Target, an S23 ribosomal protein from Bacteroidota (possibly one domain of it): MKRFEDLEVYQKAFEFSIKIYKITSSKIFDSNIKNQIQRAVLSIPLNIAEGFELQSNKQFVKFLYISKGSSGEVRSLLRICERLEYLESKNVQELIIESENISKQLSKFINYLKRSEIY

Starting binder, a 118-residue nanobody, numbered sequentially along its chain: QVKLEESGGGLVQAGGSLRLSCAASGSTFEDISMGWFRQAPGKEREFVADISWEGHKQYYADSVKGRFTIYRDNYKNTVYLQMNSLKPEDTAVYYCNAIDFFSLTDYWGQGTQVTVSS

Here is the predicted structure of the unmutated complex.
């Protein structure tokens, strides 16, 4: 039986969410920015899981797009954190690369599912 | 870690048939979708056909539906593309592809030339 925990993109989004929480909780005191980036990053793995559990490729694709949009939101917030000097540029660049890799994997999954018959 | 070896390409007259084979070896063959892409000179690589590891779901590009059949022998870890009613526009290098469902890792063969003469 397939489980969403076995998906590499879920595992990467999960670990990325933990990393973002640890970094932003210790280094960002602007509660508005901290809350927004934490909400956005959690949305990535949670929507992968929710879409997977609906057992419909059509529905799964919809939720994967939400995850992909949230990945872009995280990237934007990371750029803002860099410019406000809440986070060091080297750390921001590493996090952006990680977010971009997750977004690329989400796009591959979406394209893979679209080749299947849509329900 | 999956290695793909294609065979069965060649030169054939329009209206003829060829069967391509792609043998997979490596770590695991469960939950791996396998298929074929092709690339004509000066064109982008395009999807041709795909089959699930169970062999129950097959997908075809519109340009080949009704003429090409993909099937799989999991005992031999080999996927086949039966190409019937070949046309000159089918001339291309055909690439075997495998996609792991869980990692979405793409594996590619080196390609086999198919040439259809008029």
């Amino acid at each position: 039986m397939k489980r969403f925990e076995d998906l590499e993109v879920y595992q990467k989004a999960f670990e990325f969410s933990i990393k973002i929480y640890k970094i932003t909780s210790s280094k960002i005191f602007d509660s508005n920015i901290k809350n927004q980036i934490q909400r956005a990053v959690l949305s990535i793995p949670l929507n992968i899981a929710e879409g997977f559990e609906l057992q419909s490729n059509k529905q799964f694709v919809k939720f994967l797009y939400i995850s992909k949009g949230s990945s872009g939101e995280v990237r934007s917030l990371l750029r803002i954190c860099e410019r406000l000097e809440y986070l060091e540029s080297k750390n921001v660049q590493e996090l952006i690369i990680e977010s971009e890799n997750i977004s690329k994997q989400l796009s591959k999954f979406i394209n893979y599912l679209k080749r299947s018959e849509i329900y | 870690q999956v290695k793909l070896e294609e065979s069965g390409g060649g030169l054939v007259q329009a209206g003829g048939s060829l069967r391509l084979s792609c043998a997979a070896s490596g770590s695991t063959f469960e939950d791996i979708s396998m298929g074929w892409f092709r690339q004509a000179p000066g064109k982008e690589r395009e999807f041709v056909a795909d089959i699930s590891w169970e062999g129950h779901k097959q997908y075809y590009a519109d340009s080949v539906k009704g003429r090409f059949t993909i099937y799989r022998d999991n005992y031999k870890n080999t996927v086949y593309l039966q190409m019937n009613s070949l046309k000159p526009e089918d001339t291309a290098v055909y690439y075997c592809n495998a996609i792991d469902f869980f990692s979405l890792t793409d594996y590619w063969g080196q390609g086999t030339q198919v040439t259809v003469s008029s």

The target site included helical residues D6, E8, V9, F52, N57 and F60, a helical stretch from Q105 to S116, and loop residues such as M1, K2, L7, Q55 and Y119. All structures and effects described here came from computation, and none was measured in an experiment. Each mutant was made from, and compared with, the best design so far, called the baseline. The first baseline was the starting nanobody, which could not be placed reliably on the target.

## Mutant 1: Y59→D, S103→R

Y59→D in CDR2 and S103→R in CDR3 together had a negative predicted effect. They put opposite charges in place of an aromatic ring and a small hydroxyl side chain. Neither baseline nor mutant had a dependable pose, so contacts could not explain the decline.

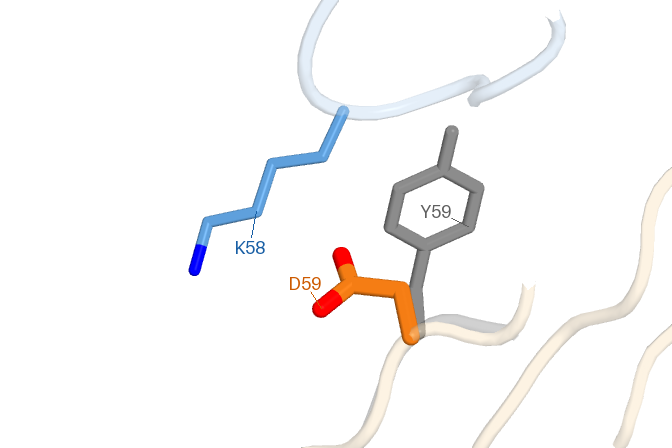
Y59→D near target K58, with the old binder laid onto the new pose; in close-ups the old side chain is gray, the new one orange and target residues blue. Each close-up shows one of several predicted models, with close polar atoms joined by dashes; only those that persist from model to model count as bonds in the text.

## Mutant 2: F102→K, S103→G

The CDR3 pair F102→K and S103→G was expected to reduce affinity. Lysine replaced a ring with a flexible cation, and glycine allowed the backbone more freedom. The binding mode remained uncertain, and the two effects could not be separated.

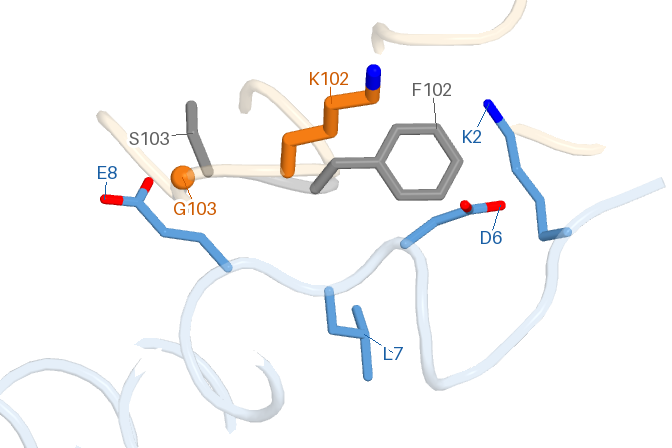
F102→K and S103→G, with target K2, D6, L7 and E8.

## Mutant 3: F102→S, D106→E

For F102→S with D106→E, both in CDR3, the predicted effect was negative. One removed a large hydrophobic side chain, while the other lengthened an acid by one carbon. With no trustworthy placement, neither could be tied to a lost interaction.

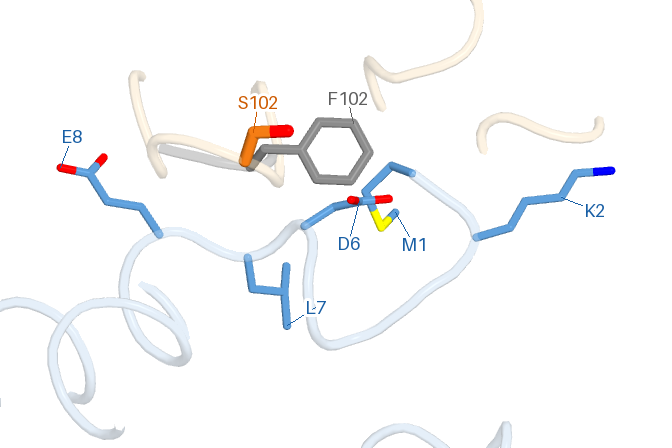
F102→S, with target M1, K2, D6, L7 and E8.

## Mutant 4: S103→T

S103→T left predicted affinity about the same. Threonine kept the hydroxyl and added a methyl group, a conservative change in CDR3 that did not settle the pose. The starting design remained the baseline.

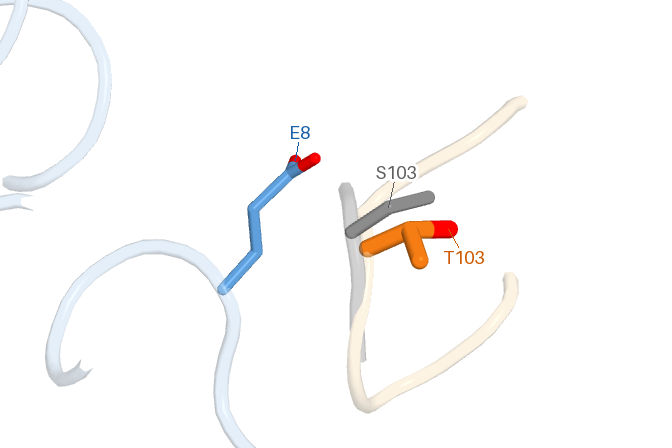
S103→T beside target E8.

## Mutant 5: K57→F

K57→F in CDR2 was expected to reduce affinity. An aromatic ring generally needs a complementary surface to pay for replacing a well-solvated charge, but the model was too uncertain to show whether this one lacked such a surface.

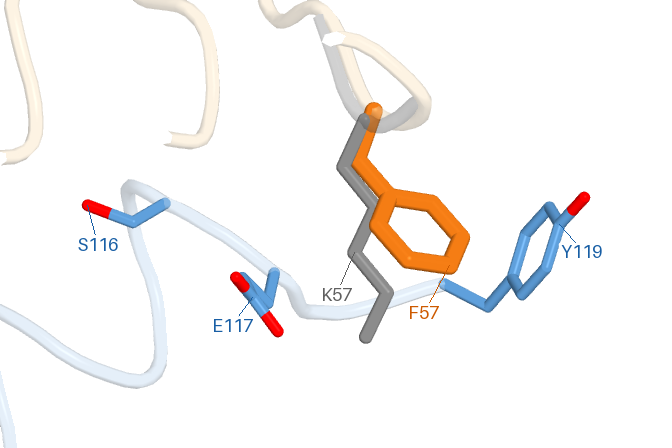
K57→F near target S116, E117 and Y119, with the old binder laid onto the new pose.

## Mutant 6: L104→W

The predicted effect of L104→W was negative. This CDR3 position stayed hydrophobic but became considerably bulkier. Poor fit was one possible cause, although no reliable pose was available to support it, and leucine was retained.

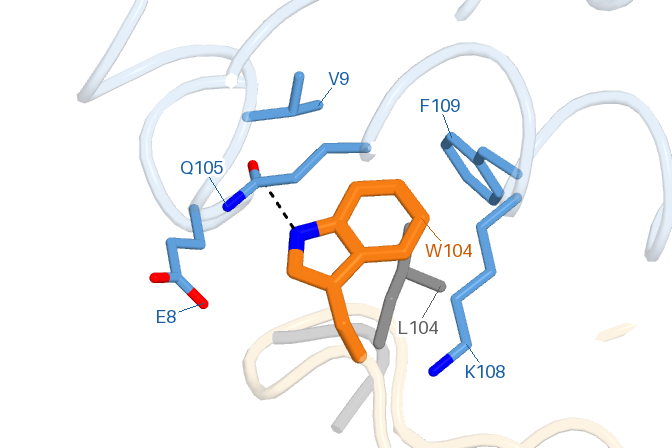
L104→W, with target E8, V9, Q105, K108 and F109.

## Mutant 7: F102→L, S103→Y

Combining F102→L with S103→Y was expected to reduce affinity. The pair in effect moved an aromatic ring one step along CDR3. The nanobody's position was still unresolved, leaving the result unexplained and the baseline unchanged.

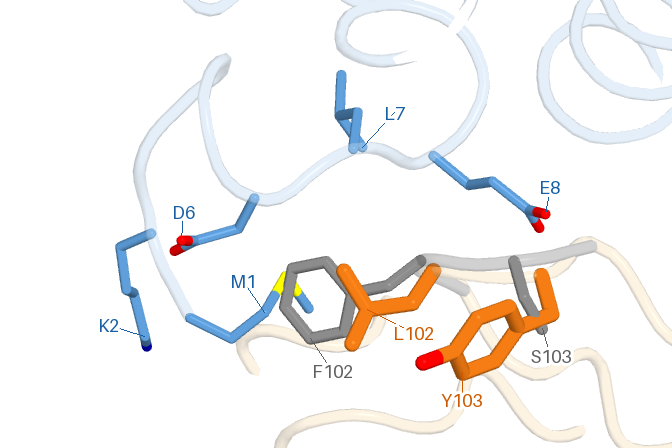
F102→L and S103→Y, with target M1, K2, D6, L7 and E8.

## Mutant 8: S52→R

S52→R in CDR2 had a positive predicted effect and became the baseline. The nanobody now adopted a credible pose, in which R52 hydrogen-bonded to target Y112 and lay against it. Arginine reaches much farther than serine and carries a flat, hydrogen-bonding tip that suits a tyrosine partner, which plausibly helped fix the orientation.

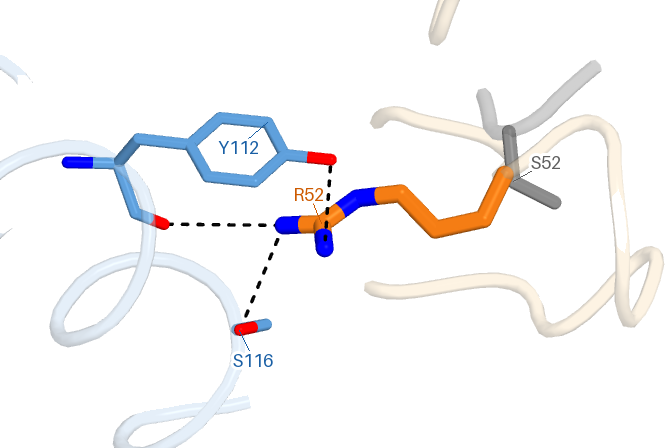
S52→R, with target Y112 and S116.

## Mutant 9: F102→R

F102→R in CDR3 was expected to enhance affinity and was carried forward. The phenylalanine had rested against target K2, D6 and L7. Of these, arginine kept only D6, while the backbone-to-backbone hydrogen bond with target E8 persisted. A cation may have suited this acidic patch, though the earlier lysine, tested with another mutation and before a pose emerged, had given no support for charge alone.

The pose also shifted. Binder F47 reached target S116 and binder W53 met target K2 and Y112, whereas binder F101 left target F109 and Y112. The gain may therefore have extended beyond the mutated residue.

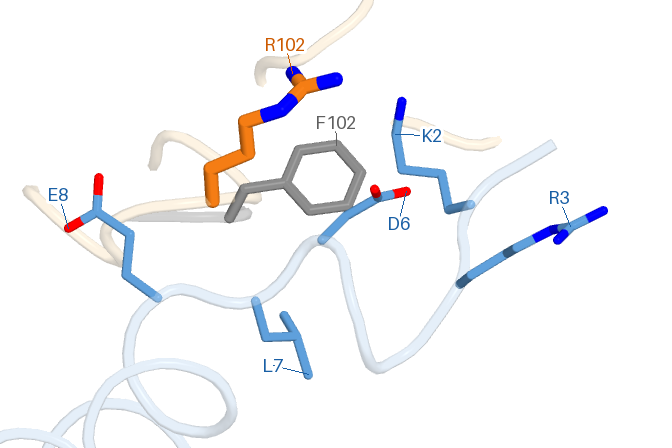
F102→R, with target K2, R3, D6, L7 and E8.

## Mutant 10: W53→P, I99→F, F101→W

The predicted effect was positive for W53→P in CDR2 combined with I99→F and F101→W in CDR3, and all three entered the baseline. Proline gave up the tryptophan's contacts with target K2 and Y112 and only grazed target M1. F99 kept the isoleucine's contact with target Y112 and added F109. At position 101, phenylalanine had touched target K2, D6, L7 and F52; tryptophan instead lay against M1, F109, Y112 and L113.

The pose moved again. Binder D50 gained packing and a hydrogen bond with target Y112, and binder D31 traded a salt bridge to target K2 for contact with M1. Larger rings covering the hydrophobic helix face offered a reasonable explanation, but no mutation was isolated.

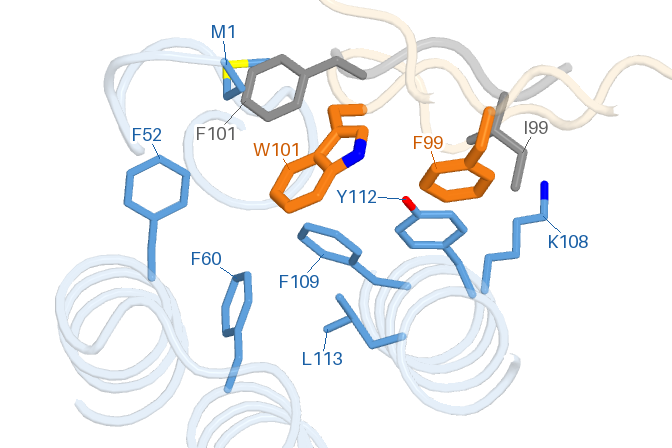
F101→W and I99→F, with target M1, F52, F60, K108, F109, Y112 and L113.

## Mutant 11: E54→I, S103→T

E54→I in CDR2 with S103→T in CDR3 was expected to enhance affinity, giving a new baseline. Glutamate had hydrogen-bonded to the backbone of target M1, whereas isoleucine packed against target M1 and F52, both nonpolar partners. T103, like the serine, only brushed target E8 and Q105.

Elsewhere, binder P53 settled onto target M1, binder W101 reached target F52, and binder R102 formed a salt bridge with target E8. The contacts pointed toward added hydrophobic packing around position 54, but S103→T had been tested alone only in the starting design, so its share here remained unknown.

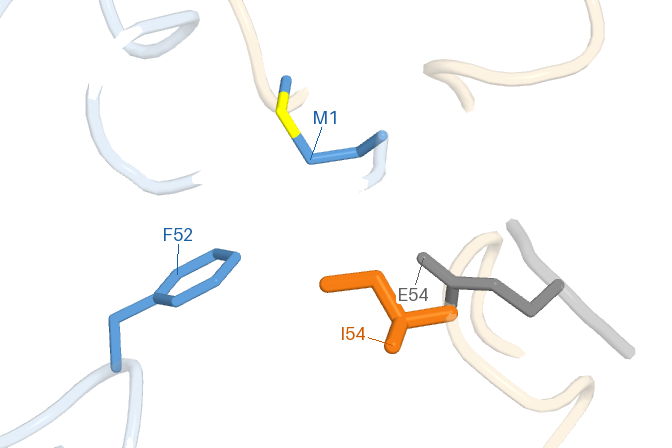
E54→I, with target M1 and F52 and the old binder laid onto the new pose.

## Mutant 12: T28→S

T28→S in CDR1 was predicted to be roughly neutral and was not kept. Neither side chain made a lasting contact with the target, consistent with a methyl group that contributed little to the interface.

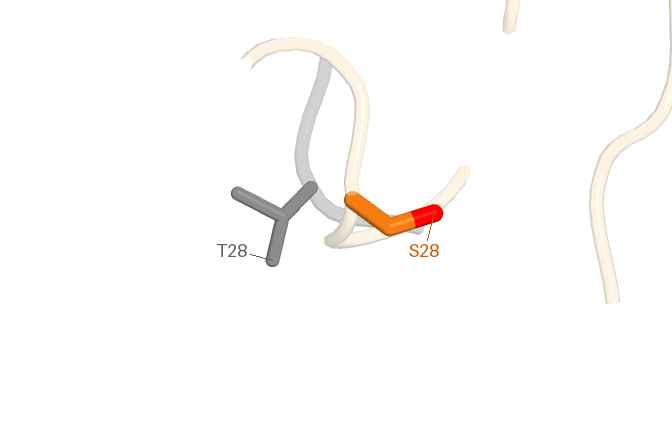
T28→S, with no target residue close enough to be drawn.

## Mutant 13: S33→G, D106→E

S33→G in CDR1 and D106→E in CDR3 had a positive predicted effect, and both joined the baseline. Serine had packed against and hydrogen-bonded to target Y112, which glycine hardly touched. The longer acid at 106 preserved the salt bridge with target R115.

Binder R52 gave up its interactions with target Y112 and moved against Q55. Binder I54 added target K2, and binder Y59 hydrogen-bonded to the backbone of target N57. Removing the serine side chain may have allowed CDR2 to rearrange, although the pair did not establish which mutation was responsible.

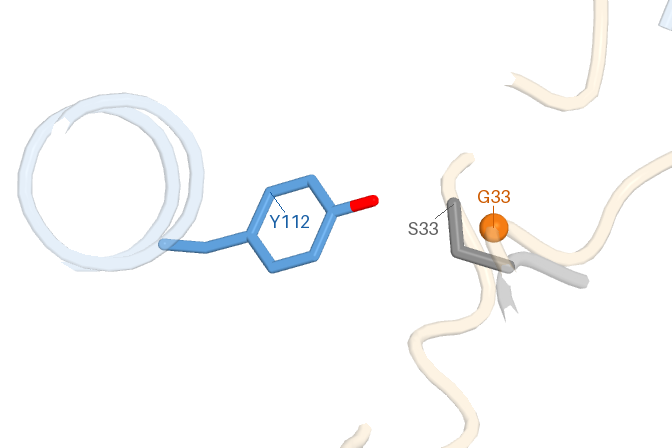
S33→G beside target Y112.

## Mutant 14: D31→S, F99→K

D31→S in CDR1 with F99→K in CDR3 was expected to reduce affinity sharply. S31 still touched target M1 but lacked the aspartate's hydrogen bond to its backbone. K99 kept contact with target Y112 and lost F109. Binder D50 exchanged its hydrogen bond to target Y112 for a salt bridge with R115, and binder L104 lost target V9 while gaining K108.

Placing a charge on an aromatic surface, near the target's own K108 and R115, was plausibly costly, but the lost bond to M1 could also have contributed. Both mutations were discarded.

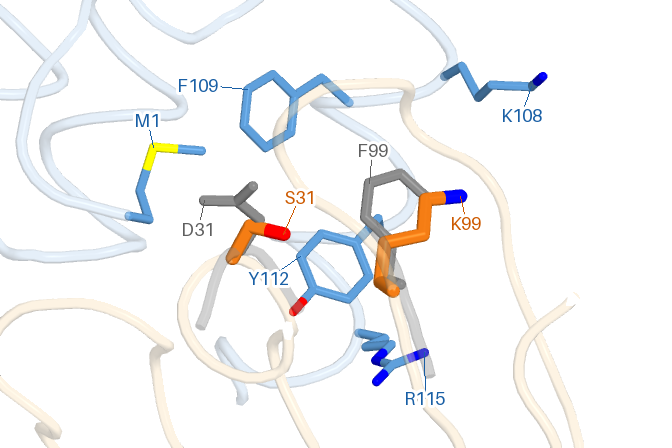
F99→K and D31→S, with target M1, K108, F109, Y112 and R115.

## Mutant 15: R102→F

Restoring the original CDR3 residue through R102→F had a negative predicted effect. The backbone hydrogen bond with target E8 survived, but phenylalanine packed on target D6 where arginine had packed on E8. The bond from binder D50 to target Y112 and the contact of binder L104 with target V9 also disappeared. Arginine had now been favored over phenylalanine in two backgrounds, suggesting a better match to this acidic edge, and it stayed.

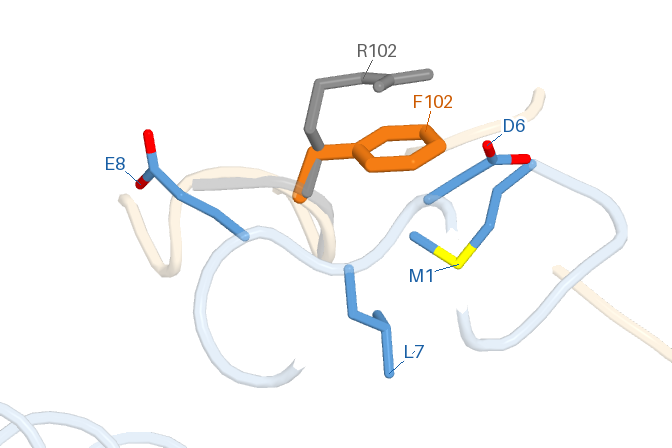
R102→F, with target M1, D6, L7 and E8.

## Mutant 16: E106→G

Predicted affinity was essentially unchanged by E106→G in CDR3, and the baseline stood. Glycine lost the salt bridge with target R115 and made no persistent contact. Binder D50 formed its own bridge to R115, giving up its hydrogen bond to target Y112. One acid may thus have compensated for the other.

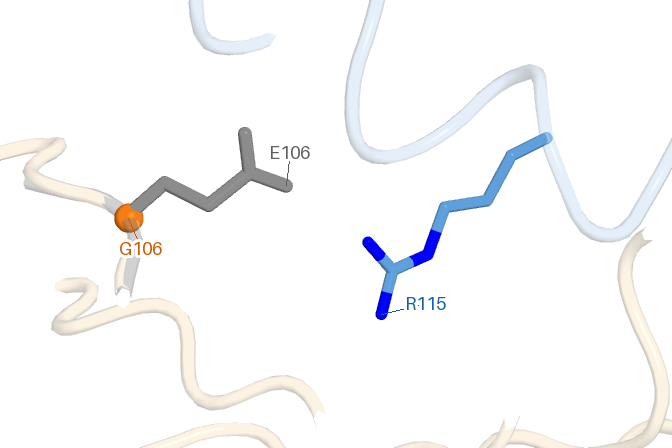
E106→G beside target R115.

## Overall design and target preferences

The best design was mutant 13, predicted to be far better than the start and modelled with a confident interface. It carried S33→G, S52→R, W53→P, E54→I, I99→F, F101→W, F102→R, S103→T and D106→E.

Final sequence: QVKLEESGGGLVQAGGSLRLSCAASGSTFEDIGMGWFRQAPGKEREFVADIRPIGHKQYYADSVKGRFTIYRDNYKNTVYLQMNSLKPEDTAVYYCNAFDWRTLTEYWGQGTQVTVSS

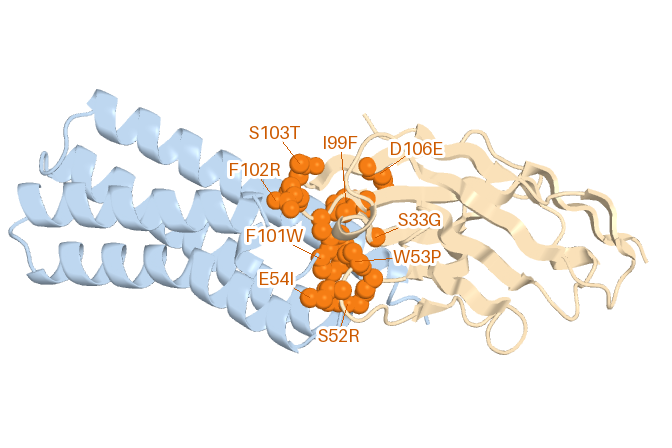
The whole final complex, with the target pale blue, the binder pale orange and side chains that differ from the start as orange spheres.

The predictions favored a hydrophobic center built on CDR3 aromatics. Binder F99 covered target F109 and Y112, while binder W101 packed against target L7, F52, F60, F109, Y112 and L113 and hydrogen-bonded to Y112. Smaller nonpolar residues flanked them: binder P53 and I54 at target M1, and binder L104 at target V9, Q105 and F109. Framework F37 and F47 added packing on target R115.

Around this center, the models favored polar side chains. The clearest single-mutation evidence supported arginine at binder 102, against target E8, and at binder 52, which ended up beside target Q55 and hydrogen-bonded to N57. Binder E30 and D31 held the backbone of target M1, binder Y59 that of target N57, and binder D50 bonded to target Y112. Target R115 paired with an acid, though binder E106 appeared dispensable with D50 available.

The predictions argued most strongly against lysine at binder 99 combined with serine at 31, and also against returning phenylalanine to 102. Tryptophan at 104 and phenylalanine at 57 were disfavored too, but only in a background whose pose was uncertain.